# Fitting a nanobody to a bacterial TNase-like protein

The target is a bacterial protein with a TNase-like (thermonuclease-like) domain, and the sequence here may cover just that domain. The site combines a helix, a neighboring strand and a loop, mixing charged side chains with hydrophobic ones.

Target sequence: MYEYRATVDRIVDGDTVDFIVQLGFNISIKIRTRLAGVDTPERGHPDWGSATTLCRELLVEKALANDRNDMSVIIRTSKTGKYGRWIVHIDGVTDKLAERWPYKK

Starting nanobody: EVQLVESGGGLVQAGGSLRLSCAASGSVTNIIEQRWYRQAPGKQRELVASIDDGDSTKYVDSVKGRFTISRDNAENTLYLQMNSLKPEDTAVYYCWDLIRQGGERNYWGQGTQVTVSS

Here is the predicted structure of the unmutated complex.
């Protein structure tokens, strides 16, 4: 499992976030990620908005814990297999989201 | 870049009112959310109020019914109307903008002092 500094590009919903991942040497990539252990309601569900809002609030709080203006956090990444979406873990974010919206599989 | 400048702070007696302004300048586009924070001496900075790009607002319980967050998008200015002020509201007030600029970026103002005397 690799650890990277990443900047939030867009919060798609409560368990899906687009990141700009810093690879070093002024190289970055954009990836769409799934938050580890989290399965928030889909768009159209009455709780979709509140789950997305909680995700944003947690990411903002995590990013504000450092003195950067770029919404940066430390992500730990893995891949889930064929067609693999990158799975990311973020201390203080993914754990708290999973308390409310756990992935049940 | 974006620069945020707060104004409207000052000394006011308990029960009084103040209106804080936060003017944004620079490359201000695609604001996702705007917030007011405050920090009293010896305390952690706390969220006071927020407004998102759909005009949904939120407030900390201690200011509900007394403070109103609003904005003027044509002037790129965020406001905090503070009524029925209490000594407990004494703090430096900061505006904070979350903006999409190739990624999500956040910006802080320098802060404005609000002092509420009894």
């Amino acid at each position: 499992m690799y650890e990277y500094r990443a900047t939030v590009d867009r919060i798609v919903d409560g368990d899906t976030v687009d990141f700009i991942v810093q690879l070093g040497f002024n190289i970055s990539i954009k990836i769409r990620t799934r938050l580890a252990g989290v399965d928030t309601p889909e768009r159209g569900h009455p709780d979709w908005g509140s789950a997305t809002t909680l995700c944003r609030e947690l990411l903002v709080e995590k990013a504000l814990a450092n003195d950067r203006n770029d919404m940066s956090v430390i992500i730990r990444t893995s891949k889930t297999g064929k067609y693999g979406r990158w799975i990311v873990h973020i201390d203080g974010v993914t754990d708290k989201l999973a308390e409310r919206w756990p992935y049940k599989k | 870049e974006v620069q945020l400048v707060e104004s409207g702070g000052g000394l006011v007696q308990a029960g009084g009112s103040l209106r804080l302004s936060c003017a944004a300048s620079g490359s201000v586009t695609n604001i996702i959310e705007q917030r007011w924070y405050r920090q009293a001496p010896g305390k952690q900075r706390e969220l006071v109020a927020s407004i998102d790009d759909g005009d949904s607002t939120k407030y900390v319980d201690s200011v509900k019914g007394r403070f109103t967050i609003s904005r003027d998008n044509a002037e790129n200015t965020l406001y905090l109307q503070m009524n029925s002020l209490k000594p407990e509201d004494t703090a430096v007030y900061y505006c904070w903008d979350l903006i999409r600029q190739g990624g999500e970026r956040n910006y802080w103002g320098q802060g404005t002092q609000v002092t509420v005397s009894s």

Residues are numbered sequentially along each chain, with no antibody numbering scheme. Every structure and outcome below is a computer prediction of the interface, and none is a laboratory measurement.

At the start, the binder's K58 in CDR2 forms a salt bridge with E57 on the target's helix. Along that helix, binder residues L98, W96 and W108 rest against R56, V60 and L64, respectively. Farther into CDR3, R100 and E104 reach the target's strand around V8 and D9. Each mutant is compared with the parent sequence, meaning the best design up to that point.

## CDR3 and CDR1 across the site

The first mutant changes L to F at position 98 and Y to T at position 107, both in CDR3. L98 lies against the target's R56, while Y107 has no consistent partner. This mutant should bind the target less avidly than the parent sequence. Its placement on the target becomes uncertain. A phenyl ring may be too bulky at 98, or the tyrosine may support the loop.

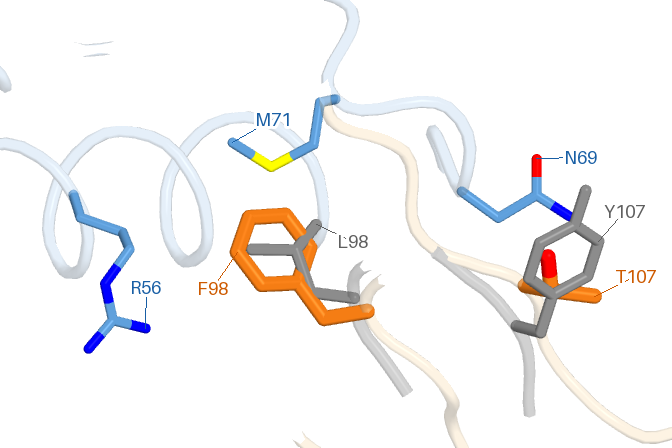
L to F at 98 and Y to T at 107 with target R56, N69 and M71; in close-ups, old side chains are gray, new ones orange and target residues blue. The close-ups each come from a single predicted structure, whose polar contacts are dashed; some don't hold up in repeat predictions, and the text doesn't count them.

Next come R to K at position 35 in CDR1 and E to R at position 104. R35 only grazes the target's E57 and V60. E104 shares a backbone hydrogen bond with target V8, packs against it and forms a salt bridge with R56. With both installed, the nanobody is predicted to be a much inferior binder, and no reliable pose emerges. Putting a positive charge where R56 had an acidic partner is a plausible cause, though the lysine may contribute.

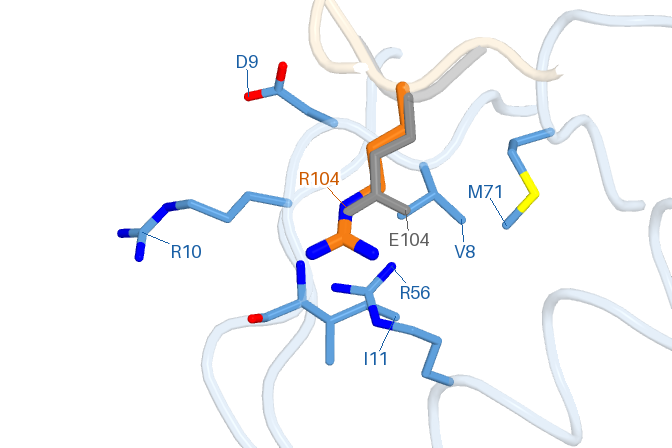
E to R at 104, overlaid on the parent's pose, with target V8, D9, R10 and R56.

Another pair is L to D at position 98 and R to Y at position 100. L98 leans on target R56, and R100 hydrogen-bonds to the backbone of D9 while lying against R10. If these are applied, predicted binding goes down sharply, with no dependable docking. Aspartate might seem a natural partner for R56, but it gives up leucine's hydrophobic surface. The tyrosine's share is unknown.

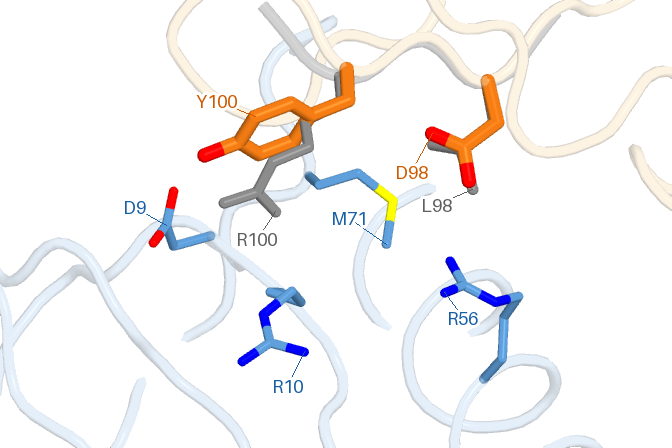
L to D at 98 and R to Y at 100, overlaid on the parent's pose, with target D9, R10 and R56.

The binder's N106 brushes the target's L64 and the loop residues N69, D70 and M71. With the parent sequence as the baseline, N to R at position 106 lowers predicted affinity. The complex is no longer clearly defined. Although the acidic D70 is nearby, a long, charged side chain may fit poorly beside L64 and M71.

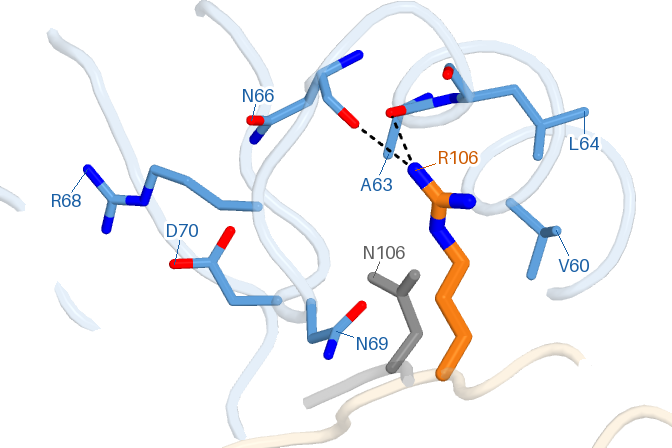
N to R at 106 with target L64, N69 and D70.

Now take L to Q at position 98, the residue against target R56, and R to Y at position 105, which has no regular target contact. Introduce these and what you get is a steep decline in predicted binding. The binder finds no settled position. Glutamine is near leucine in size but polar, so lost hydrophobic packing is one possibility. The substitution at 105 could also disturb the loop.

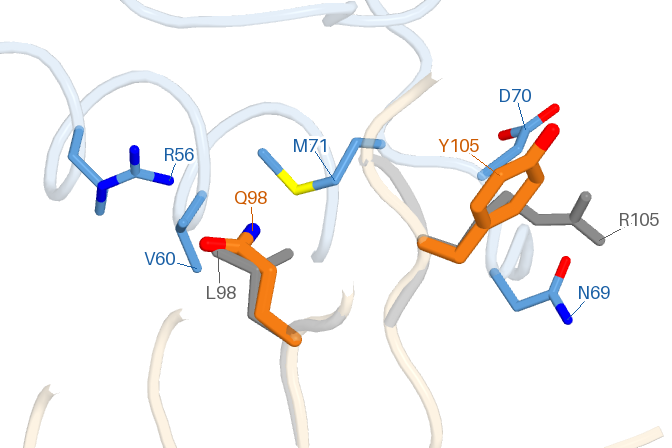
L to Q at 98 and R to Y at 105, overlaid on the parent's pose, with target R56, V60 and M71.

The following mutant has only R to W at position 35, where arginine lightly touches the target's E57 and V60. The predicted verdict is strongly unfavorable, and the pose is uncertain. So light a contact hardly explains the loss. Arginine may help shape the binder's own surface, or offer a useful positive charge near E57.

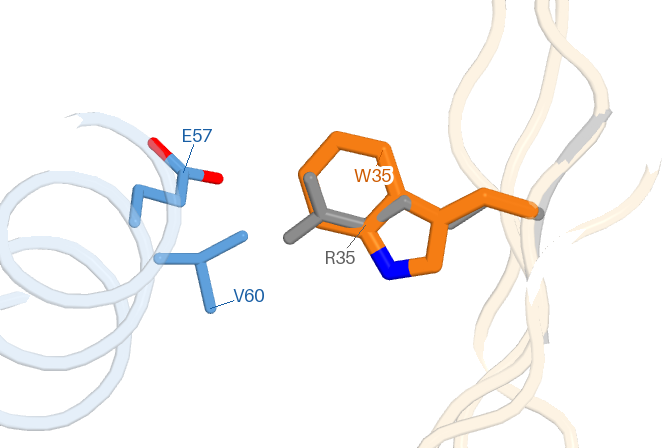
R to W at 35, overlaid on the parent's pose, with target E57 and V60.

L to P at position 98 replaces the leucine beside target R56 and changes nothing else. This mutant should bind far less avidly than the parent sequence, and it has no convincing pose. Proline shortens the side chain, removes the backbone NH and restricts the chain's geometry, so it could upset both the packing and the shape of CDR3.

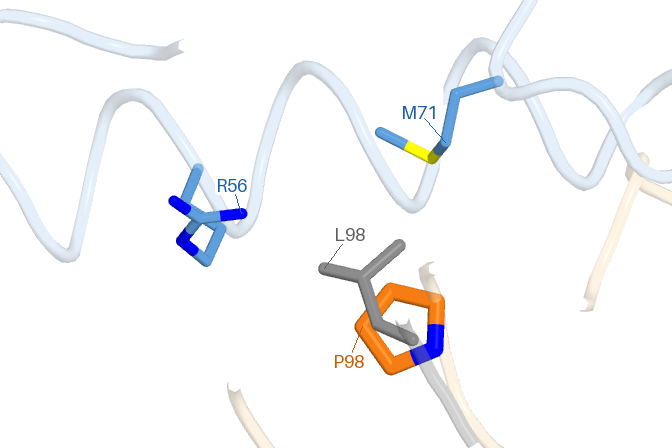
L to P at 98, overlaid on the parent's pose, with target R56 and M71.

## The strand near D9 and the helix near R56

The binder's R100 hydrogen-bonds to the backbone of target D9 and packs against R10, another positive residue. With R to Q at position 100 installed, the nanobody is expected to be a superior binder. Q100 keeps the hydrogen bond and drops the contact with R10. The likely benefit is relief from charge repulsion, since a neutral amide can donate the same bond. This mutant becomes the parent sequence.

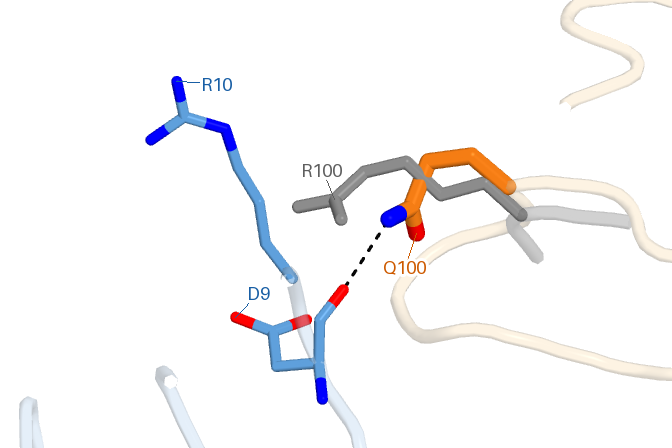
R to Q at 100 with target D9 and R10.

In the new parent, CDR1's I32 rests on target R56, and L98 touches both R56 and M71. If I to Q at position 32 and L to E at position 98 are applied, predicted binding falls a long way. No clear binding mode remains. Both substitutions trade hydrophobic groups for polar ones, suggesting that packing around R56 matters, although their effects cannot be separated.

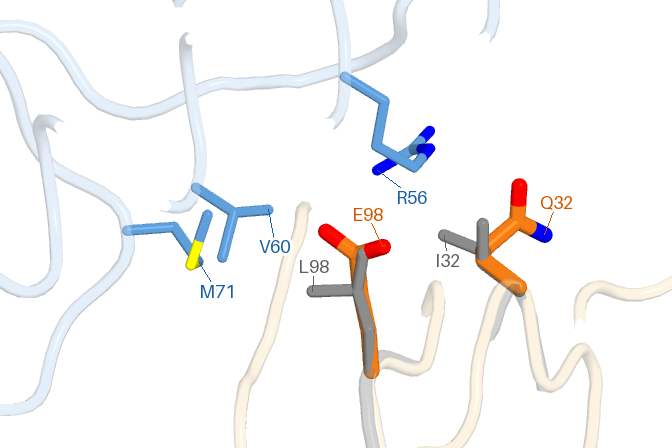
I to Q at 32 and L to E at 98, overlaid on the parent's pose, with target R56, V60 and M71.

The next mutant combines R to E at position 35 with L to R at position 98. R35 now packs against target V60, and L98 against R56 and M71. Relative to the parent sequence, the pair greatly lowers predicted affinity and leaves the docking unresolved. Each could create a repulsion: binder E35 near target E57, and binder R98 near target R56.

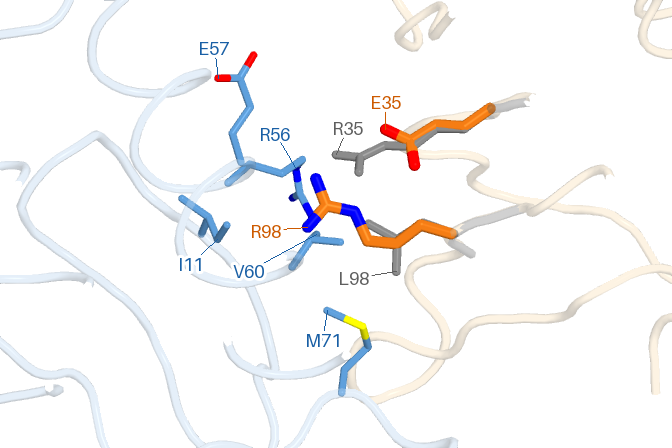
R to E at 35 and L to R at 98, overlaid on the parent's pose, with target R56, E57, V60 and M71.

E to N at position 104 alters the residue that holds target V8 and forms a salt bridge with R56. Introduce it and you get a decline in predicted binding. N104 keeps the backbone bond and packing with V8 and adds M71, but loses the salt bridge. The binder's E33 pairs with R56 instead, apparently without making up the difference. A short amide may simply reach too little of the site.

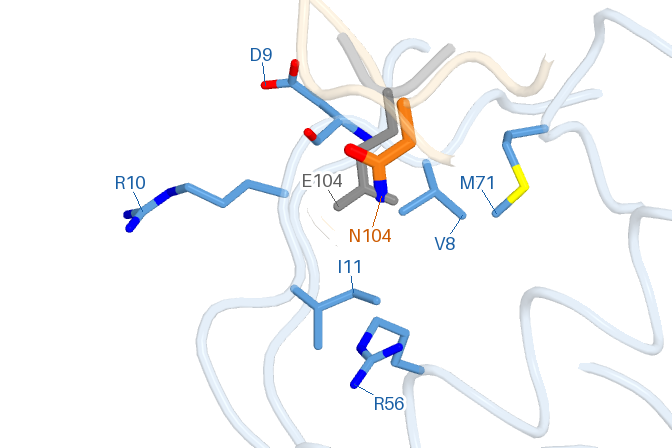
E to N at 104 with target V8, R56 and M71.

Within CDR1, consider E to Y at position 33 and R to M at position 35. E33 only skims target R56, while R35 sits against V60. The modelled verdict is very unfavorable. Y33 packs on R56 and M35 keeps the V60 contact, but the binder's L98 loses touch with R56. Removing charges that complement the target's R56 and E57 may cost more than the new packing returns.

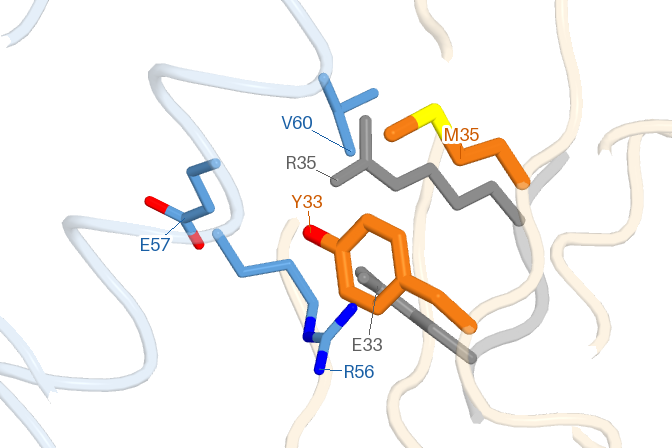
E to Y at 33 and R to M at 35 with target R56, E57 and V60.

Back in CDR3, L to R at position 98 comes with Q to D at position 100. L98 contacts target R56 and M71, and Q100 bonds to the backbone of D9. This mutant should bind much less avidly than the parent sequence, and its orientation is unclear. R98 would face the positive R56, while D100 would bring a negative side chain, unable to donate a hydrogen bond, toward D9. Either could be responsible.

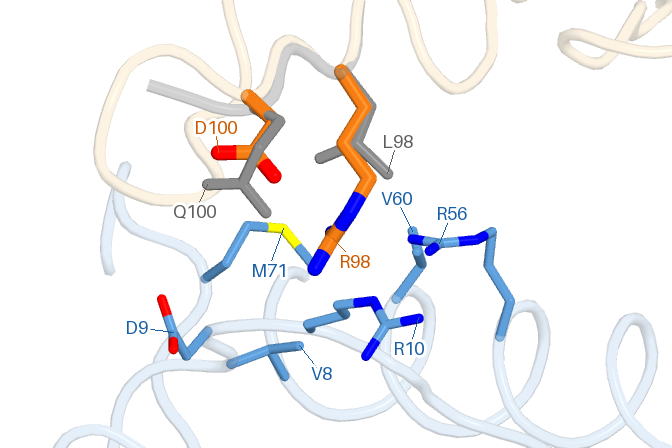
L to R at 98 and Q to D at 100, overlaid on the parent's pose, with target D9, R56 and M71.

R to Y at position 35 is a single substitution at the residue resting on target V60. With it installed, the nanobody is predicted to be a far poorer binder, with no trustworthy pose. As with tryptophan, an aromatic ring does not stand in for arginine, whose flexible shape and charge may both count.

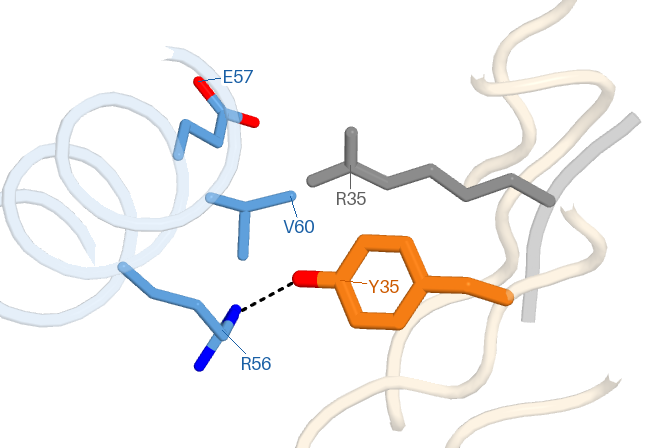
R to Y at 35 with target R56, E57 and V60.

## CDR3 between strand and helix

W to V at position 96 is paired with G to N at position 103. W96 packs against target V60, and G103 just brushes V8, D9 and I20. If both are applied, predicted binding drops steeply and the placement becomes doubtful. Valine would cover much less of the helix than tryptophan, and replacing glycine may strain the loop.

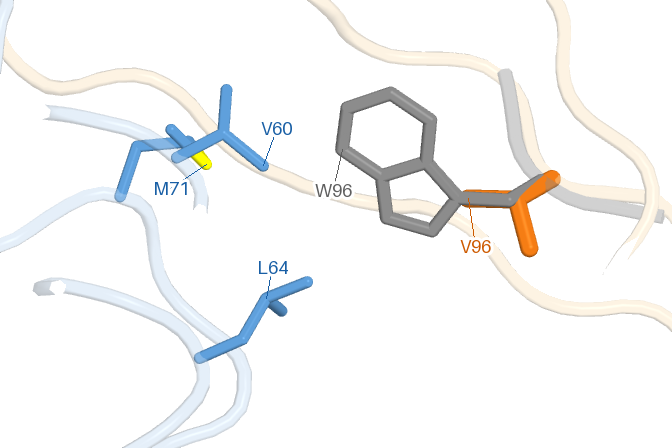
W to V at 96, overlaid on the parent's pose, with target V60, L64 and M71.

Next are D to E at position 53 in CDR2 and E to W at position 104. D53 has no lasting target contact, while E104 engages V8 and forms its salt bridge with R56. With the parent sequence as the baseline, the pair greatly raises predicted affinity.

E53 still has no steady partner. W104 keeps the backbone bond to V8 and packs against the target's V8, I11, R56, L59, V60 and M71. The binder's E33 and D52 now form salt bridges with R56, Q100 gains another hydrogen bond to D9, and L98 loses its R56 contact. The contacts suggest that tryptophan fills a largely hydrophobic pocket between strand and helix while other acids satisfy R56, though a role for E53 cannot be excluded. Both substitutions carry forward into the new parent sequence.

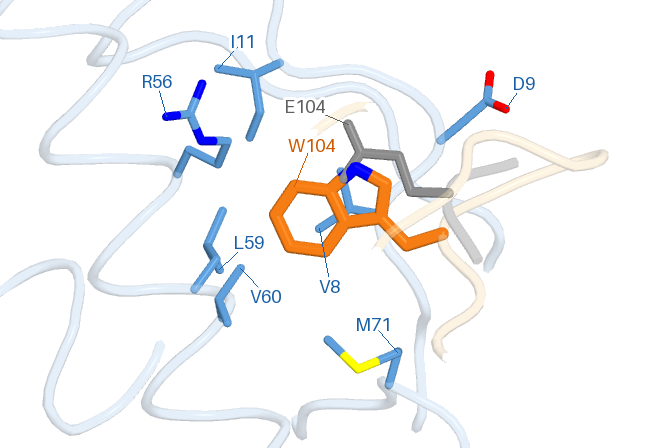
E to W at 104 with target V8, I11, R56, L59, V60 and M71.

Q to N at position 100 and W to M at position 104 alter the residue bonded to target D9 and the one spanning strand and helix. Introduce them and you get a large decline in predicted binding. N100 scarcely reaches D9. M104 retains V8, I11 and M71 but loses R56, L59 and V60. Binder I32 and L98 return to R56, and N106 trades M71 for a bond to the backbone of target R68. Both replacements may be too small for their jobs.

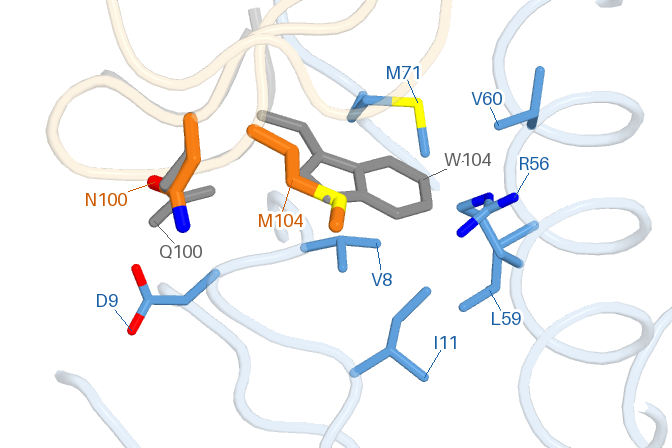
Q to N at 100 and W to M at 104 with target D9, I11, R56, L59 and V60.

W to V at position 104, alone, replaces the ring that touches strand, helix and the target's M71. The predicted verdict is unfavorable. V104 keeps the backbone bond but packs only against V8 and M71. Binder I32 and L98 pick up helix contacts, while the D52 salt bridge, Q100's extra bond and N106's packing disappear. Since E53 is unchanged, this shows that tryptophan itself matters in the model, probably through its size and reach.

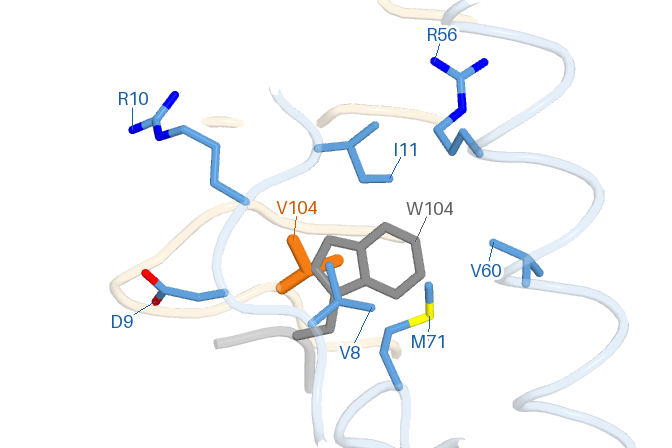
W to V at 104 with target V8, I11, R56, V60 and M71.

G to Y at position 103 and W to I at position 104 change a glycine grazing target V8, D9 and I20, and the tryptophan in the pocket. This mutant should bind far less avidly than the parent sequence. Y103 packs against target T7 and I20, while I104 keeps the backbone bond but packs only on I11 and M71. Binder I32, L98 and W108 regain helix contacts, yet the D52 salt bridge and Q100's extra bond are lost. Added surface contact apparently cannot offset an underfilled pocket, and losing glycine may also hurt.

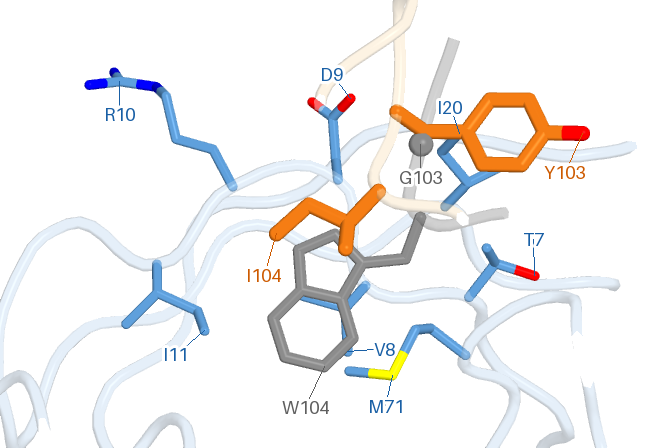
G to Y at 103 and W to I at 104 with target T7, I11, I20 and M71.

## The interface as a whole

The best design carries D to E at position 53, R to Q at position 100 and E to W at position 104. It is predicted to bind far better than the starting nanobody, with a confidently modelled interface.

Final sequence: EVQLVESGGGLVQAGGSLRLSCAASGSVTNIIEQRWYRQAPGKQRELVASIDEGDSTKYVDSVKGRFTISRDNAENTLYLQMNSLKPEDTAVYYCWDLIQQGGWRNYWGQGTQVTVSS

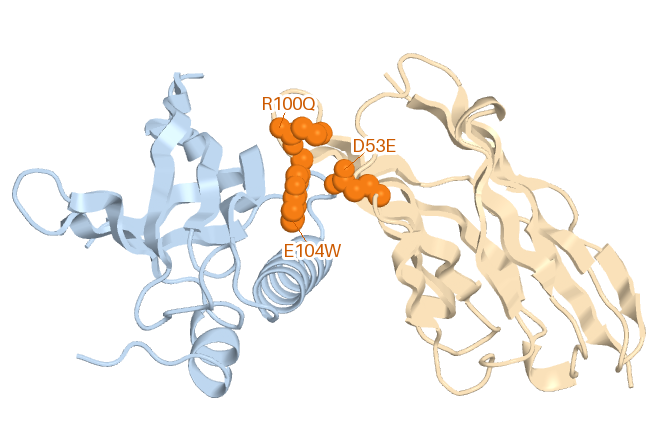
The final complex, with the target pale blue, the binder pale orange and side chains that differ from the start as orange spheres.

The predictions favor a large aromatic side chain at binder position 104, bonded through its backbone to target V8 and reaching I11, L59, V60 and M71. Beside it, W96 covers the target's V60, L64 and M71, while L98 and N106 also pack on M71. At position 100 they favor glutamine, a neutral hydrogen-bonding residue long enough to reach D9. The helix's charges are met by opposite ones: binder E33 and D52 for R56, and K58 for E57.

They also favor keeping R35 and L98, since every mutant that changes either is predicted to bind worse, though most carry a second substitution. The things to avoid appear to be positive charge beside the target's R10 or R56, smaller side chains in place of W104, aromatic rings at 35, proline at 98 and arginine at 106.